Biochemist: The site on this bacterial RusA family crossover junction endodeoxyribonuclease mixes acidic side chains, hydrophobic patches and exposed loop backbone. How does a 94-residue minibinder satisfy all three?

The target sequence is MIWTDHSVIRGPMGGVLYPVCPVPAPRQVRSDKWKPRPMVQKYRAFRDHIRLLKPRVENGAEIIFYLPMPKSWSKKKKSEMDGQPHRQTPDLDNLAKSFLDSVFDSDAHFSALCLEKYWAKQGGIEVVNEQG

The starting binder is ERLLRPDELTASMLEDVSVSALLDGETRRLPPTASVDPARGTVSVELPPDPPDGLTVAKTARIAGVLRALRFRATVTDPRGRPRPSAARFRLRQ

Modelled complex:
């Protein structure tokens, strides 16, 4: 359950900011059942974390993914890219699938959503519900 | 609870006007100025003439049947002309 407005962390878009790095949904294979690859383990940890946070996502929400800039980028490159649209892998739809499947057990029914992703210094997911 | 007609909108009805943006990896709150054009039924949110860090904010929203609060996308641009994730909000006093 989300706390009062005074206890809620607000993001740049005026929504609720969850300090969790976005993880795309992996394509699971048969061998992952008993020895999952690192990417599947990372996804499962992300899903468990989201389920503890229990984000509220209403129909018509905006979901903004903040992806951390690579450590290998120079300070100049990071300054240029901070807050700019993220136009690389992971794909936006895979990020949305990972997040929504974590929140709704794969049974979410939405008529409208807005999805965006940006470079940032720290990873995060911001959810903007129409009524706050 | 009645819907507000555009020509009834006045600047004194705007409360809790705020702008937020992602700046230097943090959510920053910026002090905005809001204005109303009743003839067009619009609300504009701008930064004051000498904004901090040379930032620019300009956004106009058309009001049609507005509830008590409105959030909309703002355009916050840094001094190098790069847009930032940002939003503006206000509430209507009834």
């Amino acid at each position: 359950m989300i706390w009062t407005d005074h206890s809620v962390i607000r993001g740049p878009m005026g929504g609720v900011l969850y300090p969790v790095c976005p993880v795309p949904a992996p394509r699971q294979v048969r061998s992952d059942k008993w020895k999952p690859r690192p990417m599947v383990q990372k996804y499962r940890a992300f899903r468990d974390h989201i389920r503890l946070l229990k984000p509220r996502v209403e129909n018509g929400a905006e979901i903004i993914f903040y992806l951390p800039m690579p450590k290998s980028w120079s300070k100049k490159k990071k300054s240029e890219m901070d807050g700019q649209p993220h136009r690389q892998t992971p794909d936006l739809d895979n990020l949305a699938k990972s997040f929504l499947d974590s929140v709704f057990d794969s049974d979410a029914h939405f008529s409208a959503l807005c999805l965006e992703k940006y470079w940032a210094k720290q990873g995060g997911i911001e959810v903007v519900n129409e009524q706050g | 609870e009645r819907l507000l007609r555009p020509d009834e909108l006045t600047a004194s009805m705007l409360e809790d006007v705020s702008v937020s943006a992602l700046l230097d990896g943090e959510t920053r709150r910026l002090p905005p100025t809001a204005s109303v054009d009743p003839a067009r039924g619009t609300v504009s949110v701008e930064l004051p003439p000498d904004p901090p860090d040379g930032l620019t904010v300009a956004k106009t929203a058309r009001i049609a049947g507005v509830l008590r609060a409105l959030r909309f996308r703002a355009t916050v641009t840094d001094p190098r002309g790069r847009p930032r994730p940002s939003a503006a909000r206000f509430r209507l006093r009834q």

Structural biologist: Every structure and binding outcome here is a computational estimate, and none has been measured. At the start, binder R71, R73 and R84 pair with target carboxylates, while binder L22, P85 and A87 lie against hydrophobic side chains.

Biochemist: For the first round, is K59A with R89S predicted to improve on that binder?

Structural biologist: No, it is a step backward. Binder K59 has no stable target contact, and R89 sits near the like-charged target R10. Removing that repulsion sounds helpful, yet the variant cannot be placed reliably on the target. The contacts do not explain why.

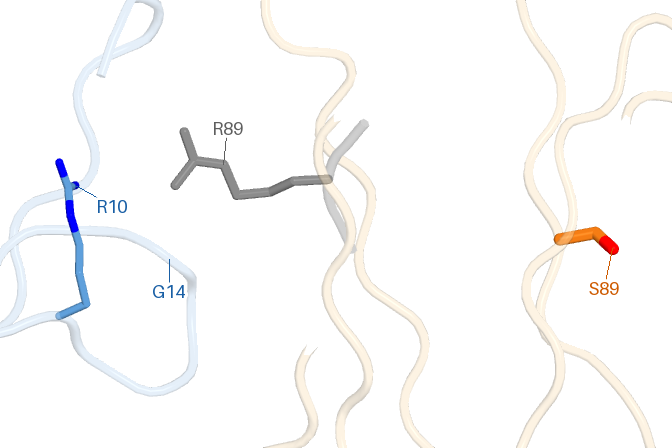
R89S laid onto the earlier pose near target R10 and G14, with the old side chain gray, the new one orange and target residues blue. Throughout, dashed lines are the polar contacts of just the one model drawn; the text follows the consensus of the predictions, so the two can differ.

Biochemist: What would you anticipate from T27M with A87P?

Structural biologist: A predicted decline, with no dependable binding position. Binder T27 rests against target G11, and binder A87 against target M13. Methionine may crowd the target loop, or proline may distort the binder's strand.

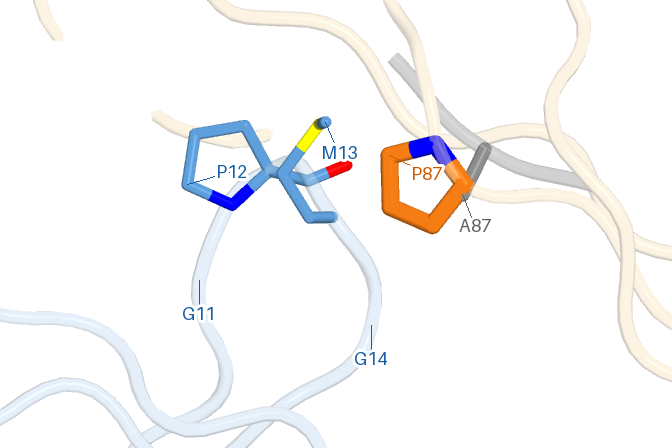
A87P laid onto the earlier pose, with target G11, P12, M13 and G14.

Biochemist: Does A21I with G25S compromise predicted binding?

Structural biologist: Yes, it does. Binder A21 only grazes target P12, while the binder's G25 backbone hydrogen-bonds to target D82. The variant's placement is uncertain; perhaps the turn needs glycine's flexibility, or isoleucine is too bulky.

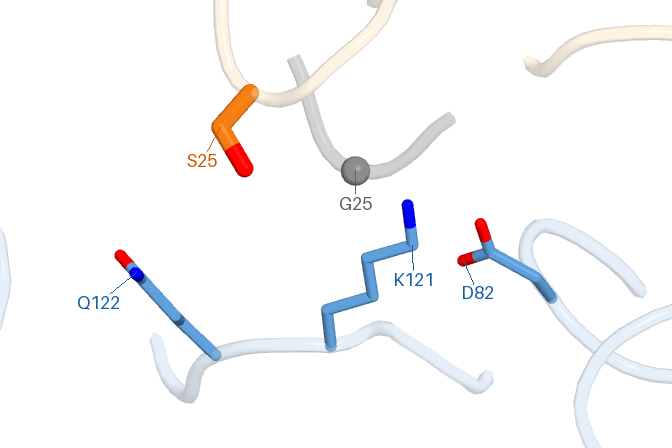
G25S with target D82, K121 and Q122.

Biochemist: Does L22I do anything to binding at all?

Structural biologist: Yes, it weakens it in the model. Binder L22, on the first strand, nestles against target P12 and Y66, and with isoleucine no convincing complex emerges. Both are hydrophobic, so branching nearer the backbone probably spoils the fit.

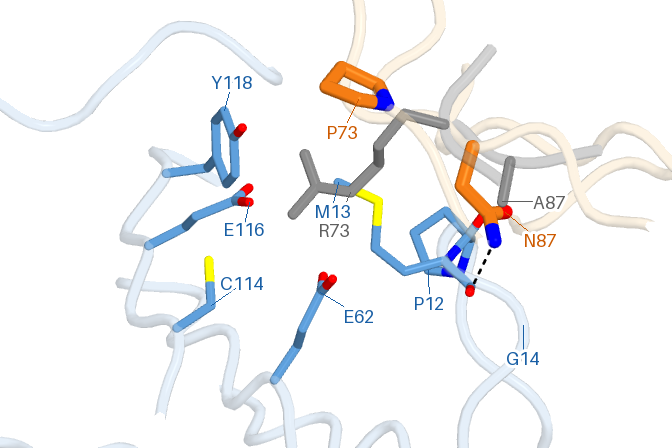
A87N and R73P with target M13, E62 and E116.

Biochemist: That skips a round. Before L22I comes R73P with A87N, also made on the starting binder. Does that pair affect predicted binding?

Structural biologist: Yes, it weakens it. Binder R73 forms salt bridges with target E62 and E116 and, like binder A87, touches target M13. The variant has no reliable placement. Proline removes the charge and a strand's backbone NH, while asparagine puts a polar group beside methionine; either could be costly.

Biochemist: And between those two rounds, is R71M with R84I predicted to be an improvement?

Structural biologist: No, a step backward, with the docking left uncertain. Binder R71 pairs with target E62, hydrogen-bonds to the target's M13 backbone and leans on its V128. Binder R84 holds both the carboxylate and backbone of target D82. Hydrophobic side chains cannot supply those polar bonds, which plausibly explains the loss.

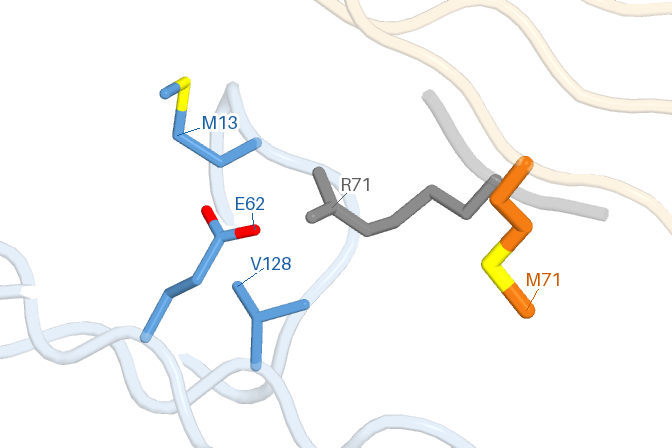
R71M laid onto the earlier pose, with target M13, E62 and V128.

Biochemist: Returning to L22I, where does its expected outcome leave us?

Structural biologist: With its predicted decline, leucine stays, and the starting binder remains the best design so far.

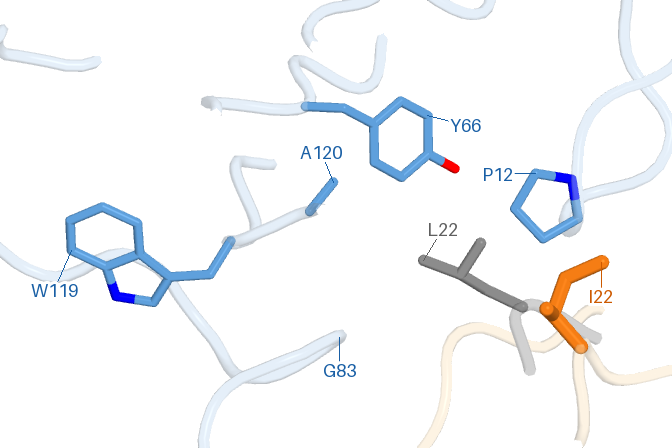
L22I with target P12, Y66 and G83.

Biochemist: Does R62S with G65E compromise binding?

Structural biologist: No, it is a predicted improvement, and both changes carry forward. Neither binder position, 62 in a strand or 65 in the helix, holds a target contact before or after. However, binder R68 gains a salt bridge to target E130. Replacing glycine may steady the helix, though the two changes cannot be separated.

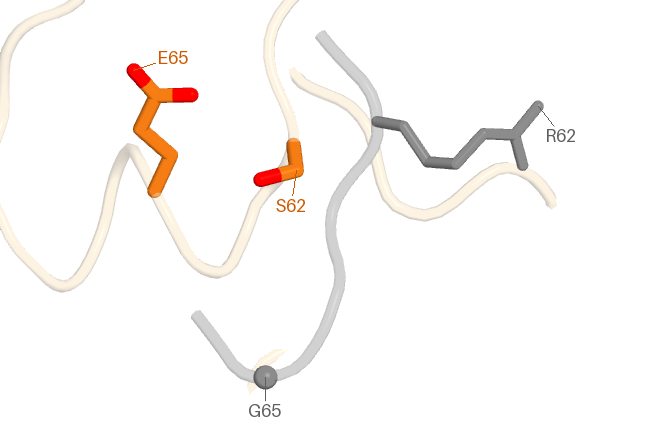
R62S and G65E, with no target residue close enough to draw.

Biochemist: Does D7G do anything to predicted binding?

Structural biologist: Not really, it is about neutral. This binder loop position makes no lasting target contact with either residue, and D7 stays.

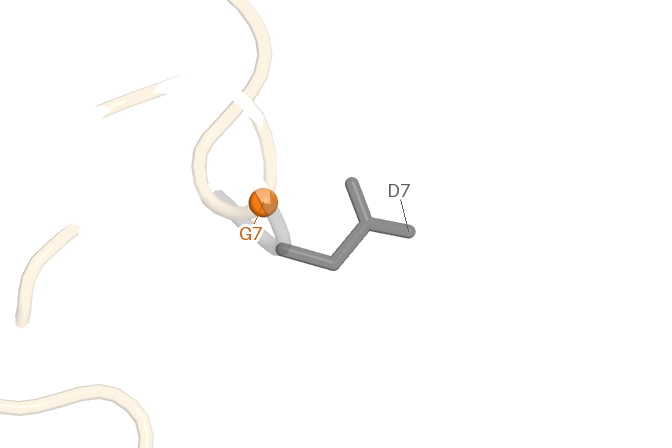
D7G, with no target residue close enough to draw.

Biochemist: Is L30Y predicted to improve on the best design so far?

Structural biologist: Yes, and it is kept. Neither leucine nor tyrosine engages the target steadily, but neighboring binder R29 gains a hydrogen bond to the backbone of target R10. Tyrosine may adjust how the second strand sits.

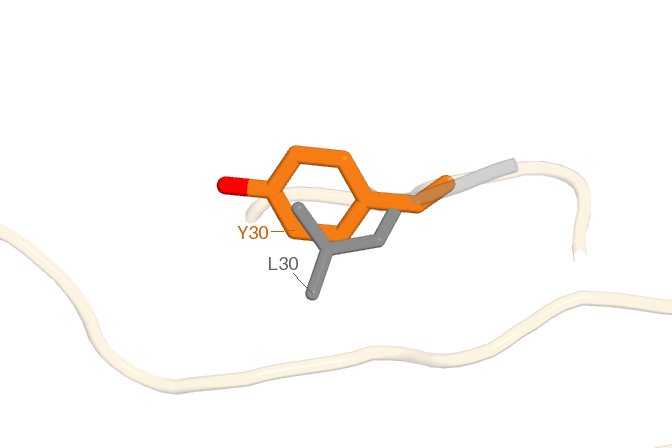
L30Y, with no target residue close enough to draw.

Biochemist: What would you expect from the binder changes M13N and K59A?

Structural biologist: A computed improvement, so both carry forward. These loop and strand positions lack stable target contacts before and after, leaving the gain unexplained. K59A also appears in the unfavorable first round, which casts suspicion on R89S there, although the backgrounds differ.

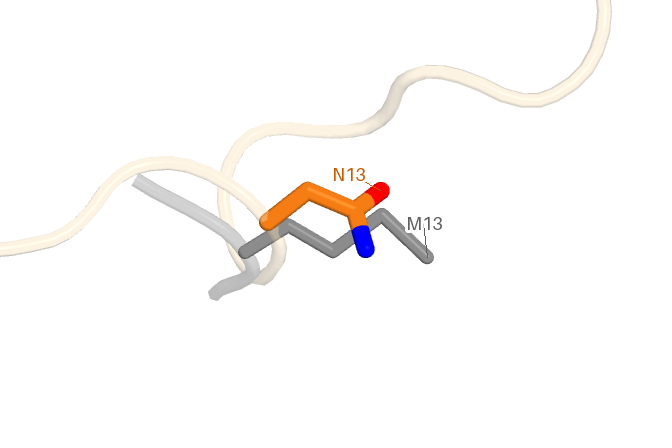
Binder M13N, with no target residue close enough to draw.

Biochemist: Does R68P with P85A compromise predicted binding?

Structural biologist: Yes, severely. Binder R68 pairs with target E130 and bonds through its backbone to target Q131. Binder P85 fits against target M13, Y66, G83 and Y118. No trustworthy arrangement remains. Proline removes a charge and may disrupt the helix, while alanine offers the aromatic patch less surface.

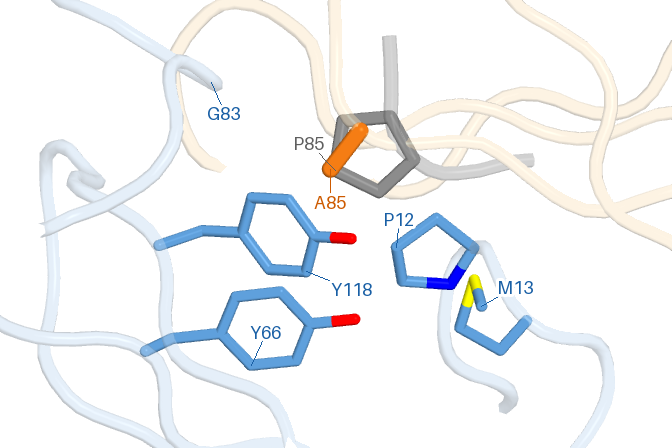
P85A with target M13, Y66, G83 and Y118.

Biochemist: Does P83D with R84E make any difference?

Structural biologist: Yes, predicted binding is far weaker. The binder's P83 backbone hydrogen-bonds to target Q84, and binder R84 grips target D82. The variant finds no secure position, plausibly because two new carboxylates face an acidic target loop.

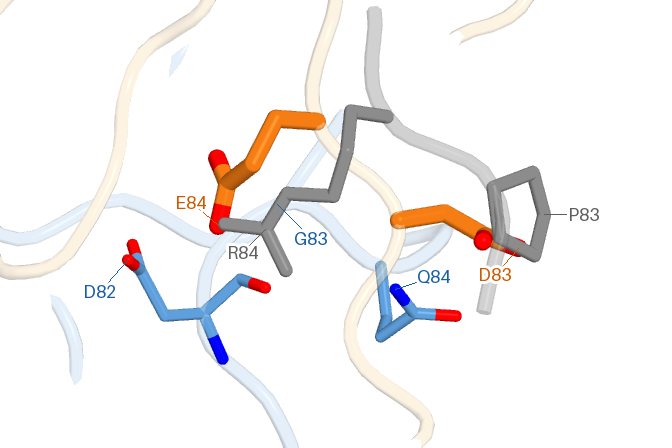
P83D and R84E laid onto the earlier pose, with target D82, G83 and Q84.

Biochemist: Is R29M with R84E predicted to be an improvement?

Structural biologist: No, a large step backward, with no reliable docking. Methionine cannot reproduce binder R29's bond to the target's R10 backbone, and glutamate again reverses the charge facing target D82. Every replacement of R84 fares poorly, but always alongside another change.

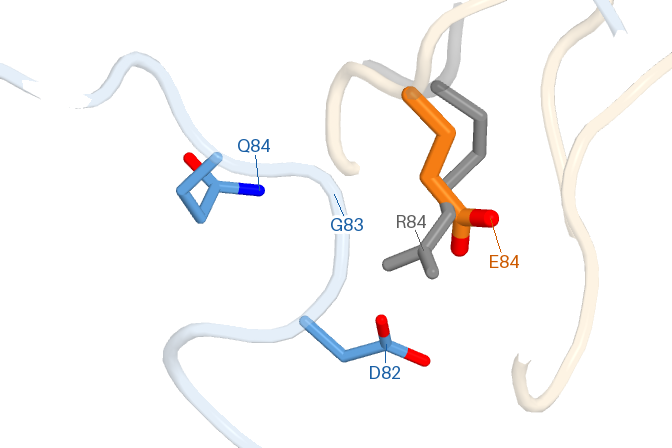
R84E with target D82, G83 and Q84.

Biochemist: What do you anticipate for T27I with R73N?

Structural biologist: A steep predicted decline. Binder I27 keeps the contact with target G11 and adds P12. Binder N73, however, only brushes target E62, losing arginine's salt bridges and its contact with target M13. Short, neutral asparagine is the likelier cause, though it is not tested alone.

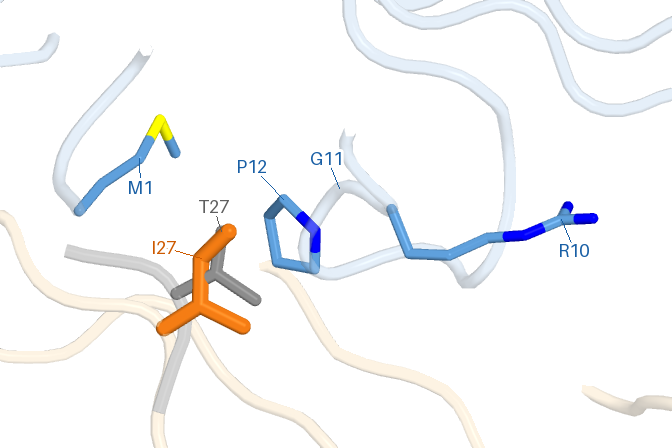
T27I with target R10, G11 and P12.

Biochemist: Does D24Y with R71E compromise binding?

Structural biologist: Yes, heavily, according to the prediction. Binder D24 bonds through its backbone to target D82 despite their like charges. Tyrosine would remove that repulsion, but glutamate at binder 71 would turn attraction to target E62 into repulsion. The variant's placement is unresolved, so this is an inference.

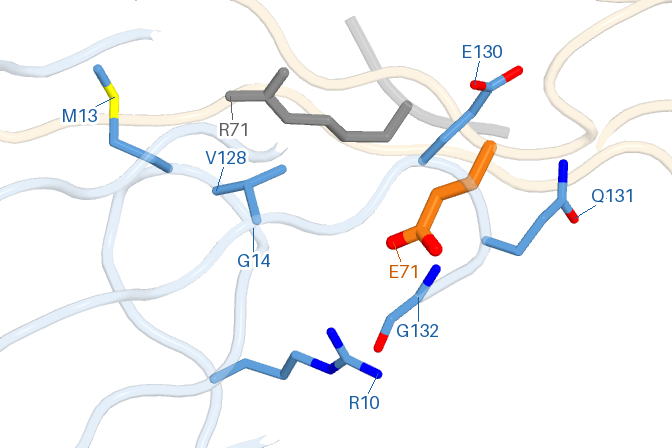
R71E laid onto the earlier pose, with target M13, V128 and E130.

Biochemist: Does R80N do anything to binding?

Structural biologist: Yes, it strengthens it in the model, and it is kept. Binder R80, in a loop, hydrogen-bonds to the side chain and backbone of target S79, whereas asparagine has no persistent contact. Those lost bonds do not account for a gain.

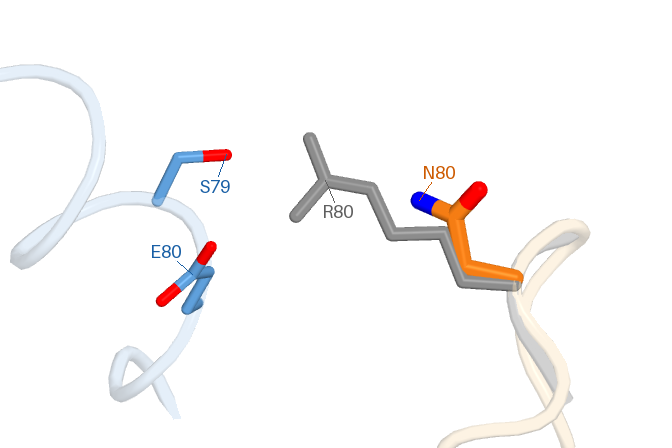
R80N with target S79 and E80.

Biochemist: Which design is best overall?

Structural biologist: The one carrying M13N, L30Y, K59A, R62S, G65E and R80N. It is predicted to bind far better than the start, with a confidently modelled interface.

Its sequence is ERLLRPDELTASNLEDVSVSALLDGETRRYPPTASVDPARGTVSVELPPDPPDGLTVAATASIAEVLRALRFRATVTDPNGRPRPSAARFRLRQ

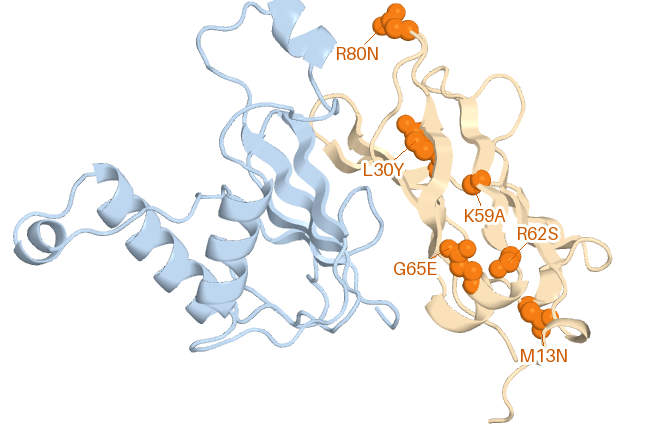
The whole final complex, with the target pale blue, the binder pale orange and side chains that differ from the start as orange spheres.

Biochemist: So what does this target want from a binder?

Structural biologist: The predictions favor long, positive side chains facing its acids: binder R71 and R73 at target E62, R73 also at E116, R84 at D82 and R68 at E130. They favor binder leucine 22 against target P12 and Y66, and compact binder P85 and A87 against target M13. Binder S20, R29 and R89 add hydrogen bonds to the target's loop backbone.

The predicted gains come from changes whose new side chains make no steady target contact, so the surrounding scaffold is worth exploring. The predictions disfavor isoleucine at 22 and, on the evidence of paired changes, neutralizing or reversing the salt-bridging arginines or putting proline into the contacting strands and helix.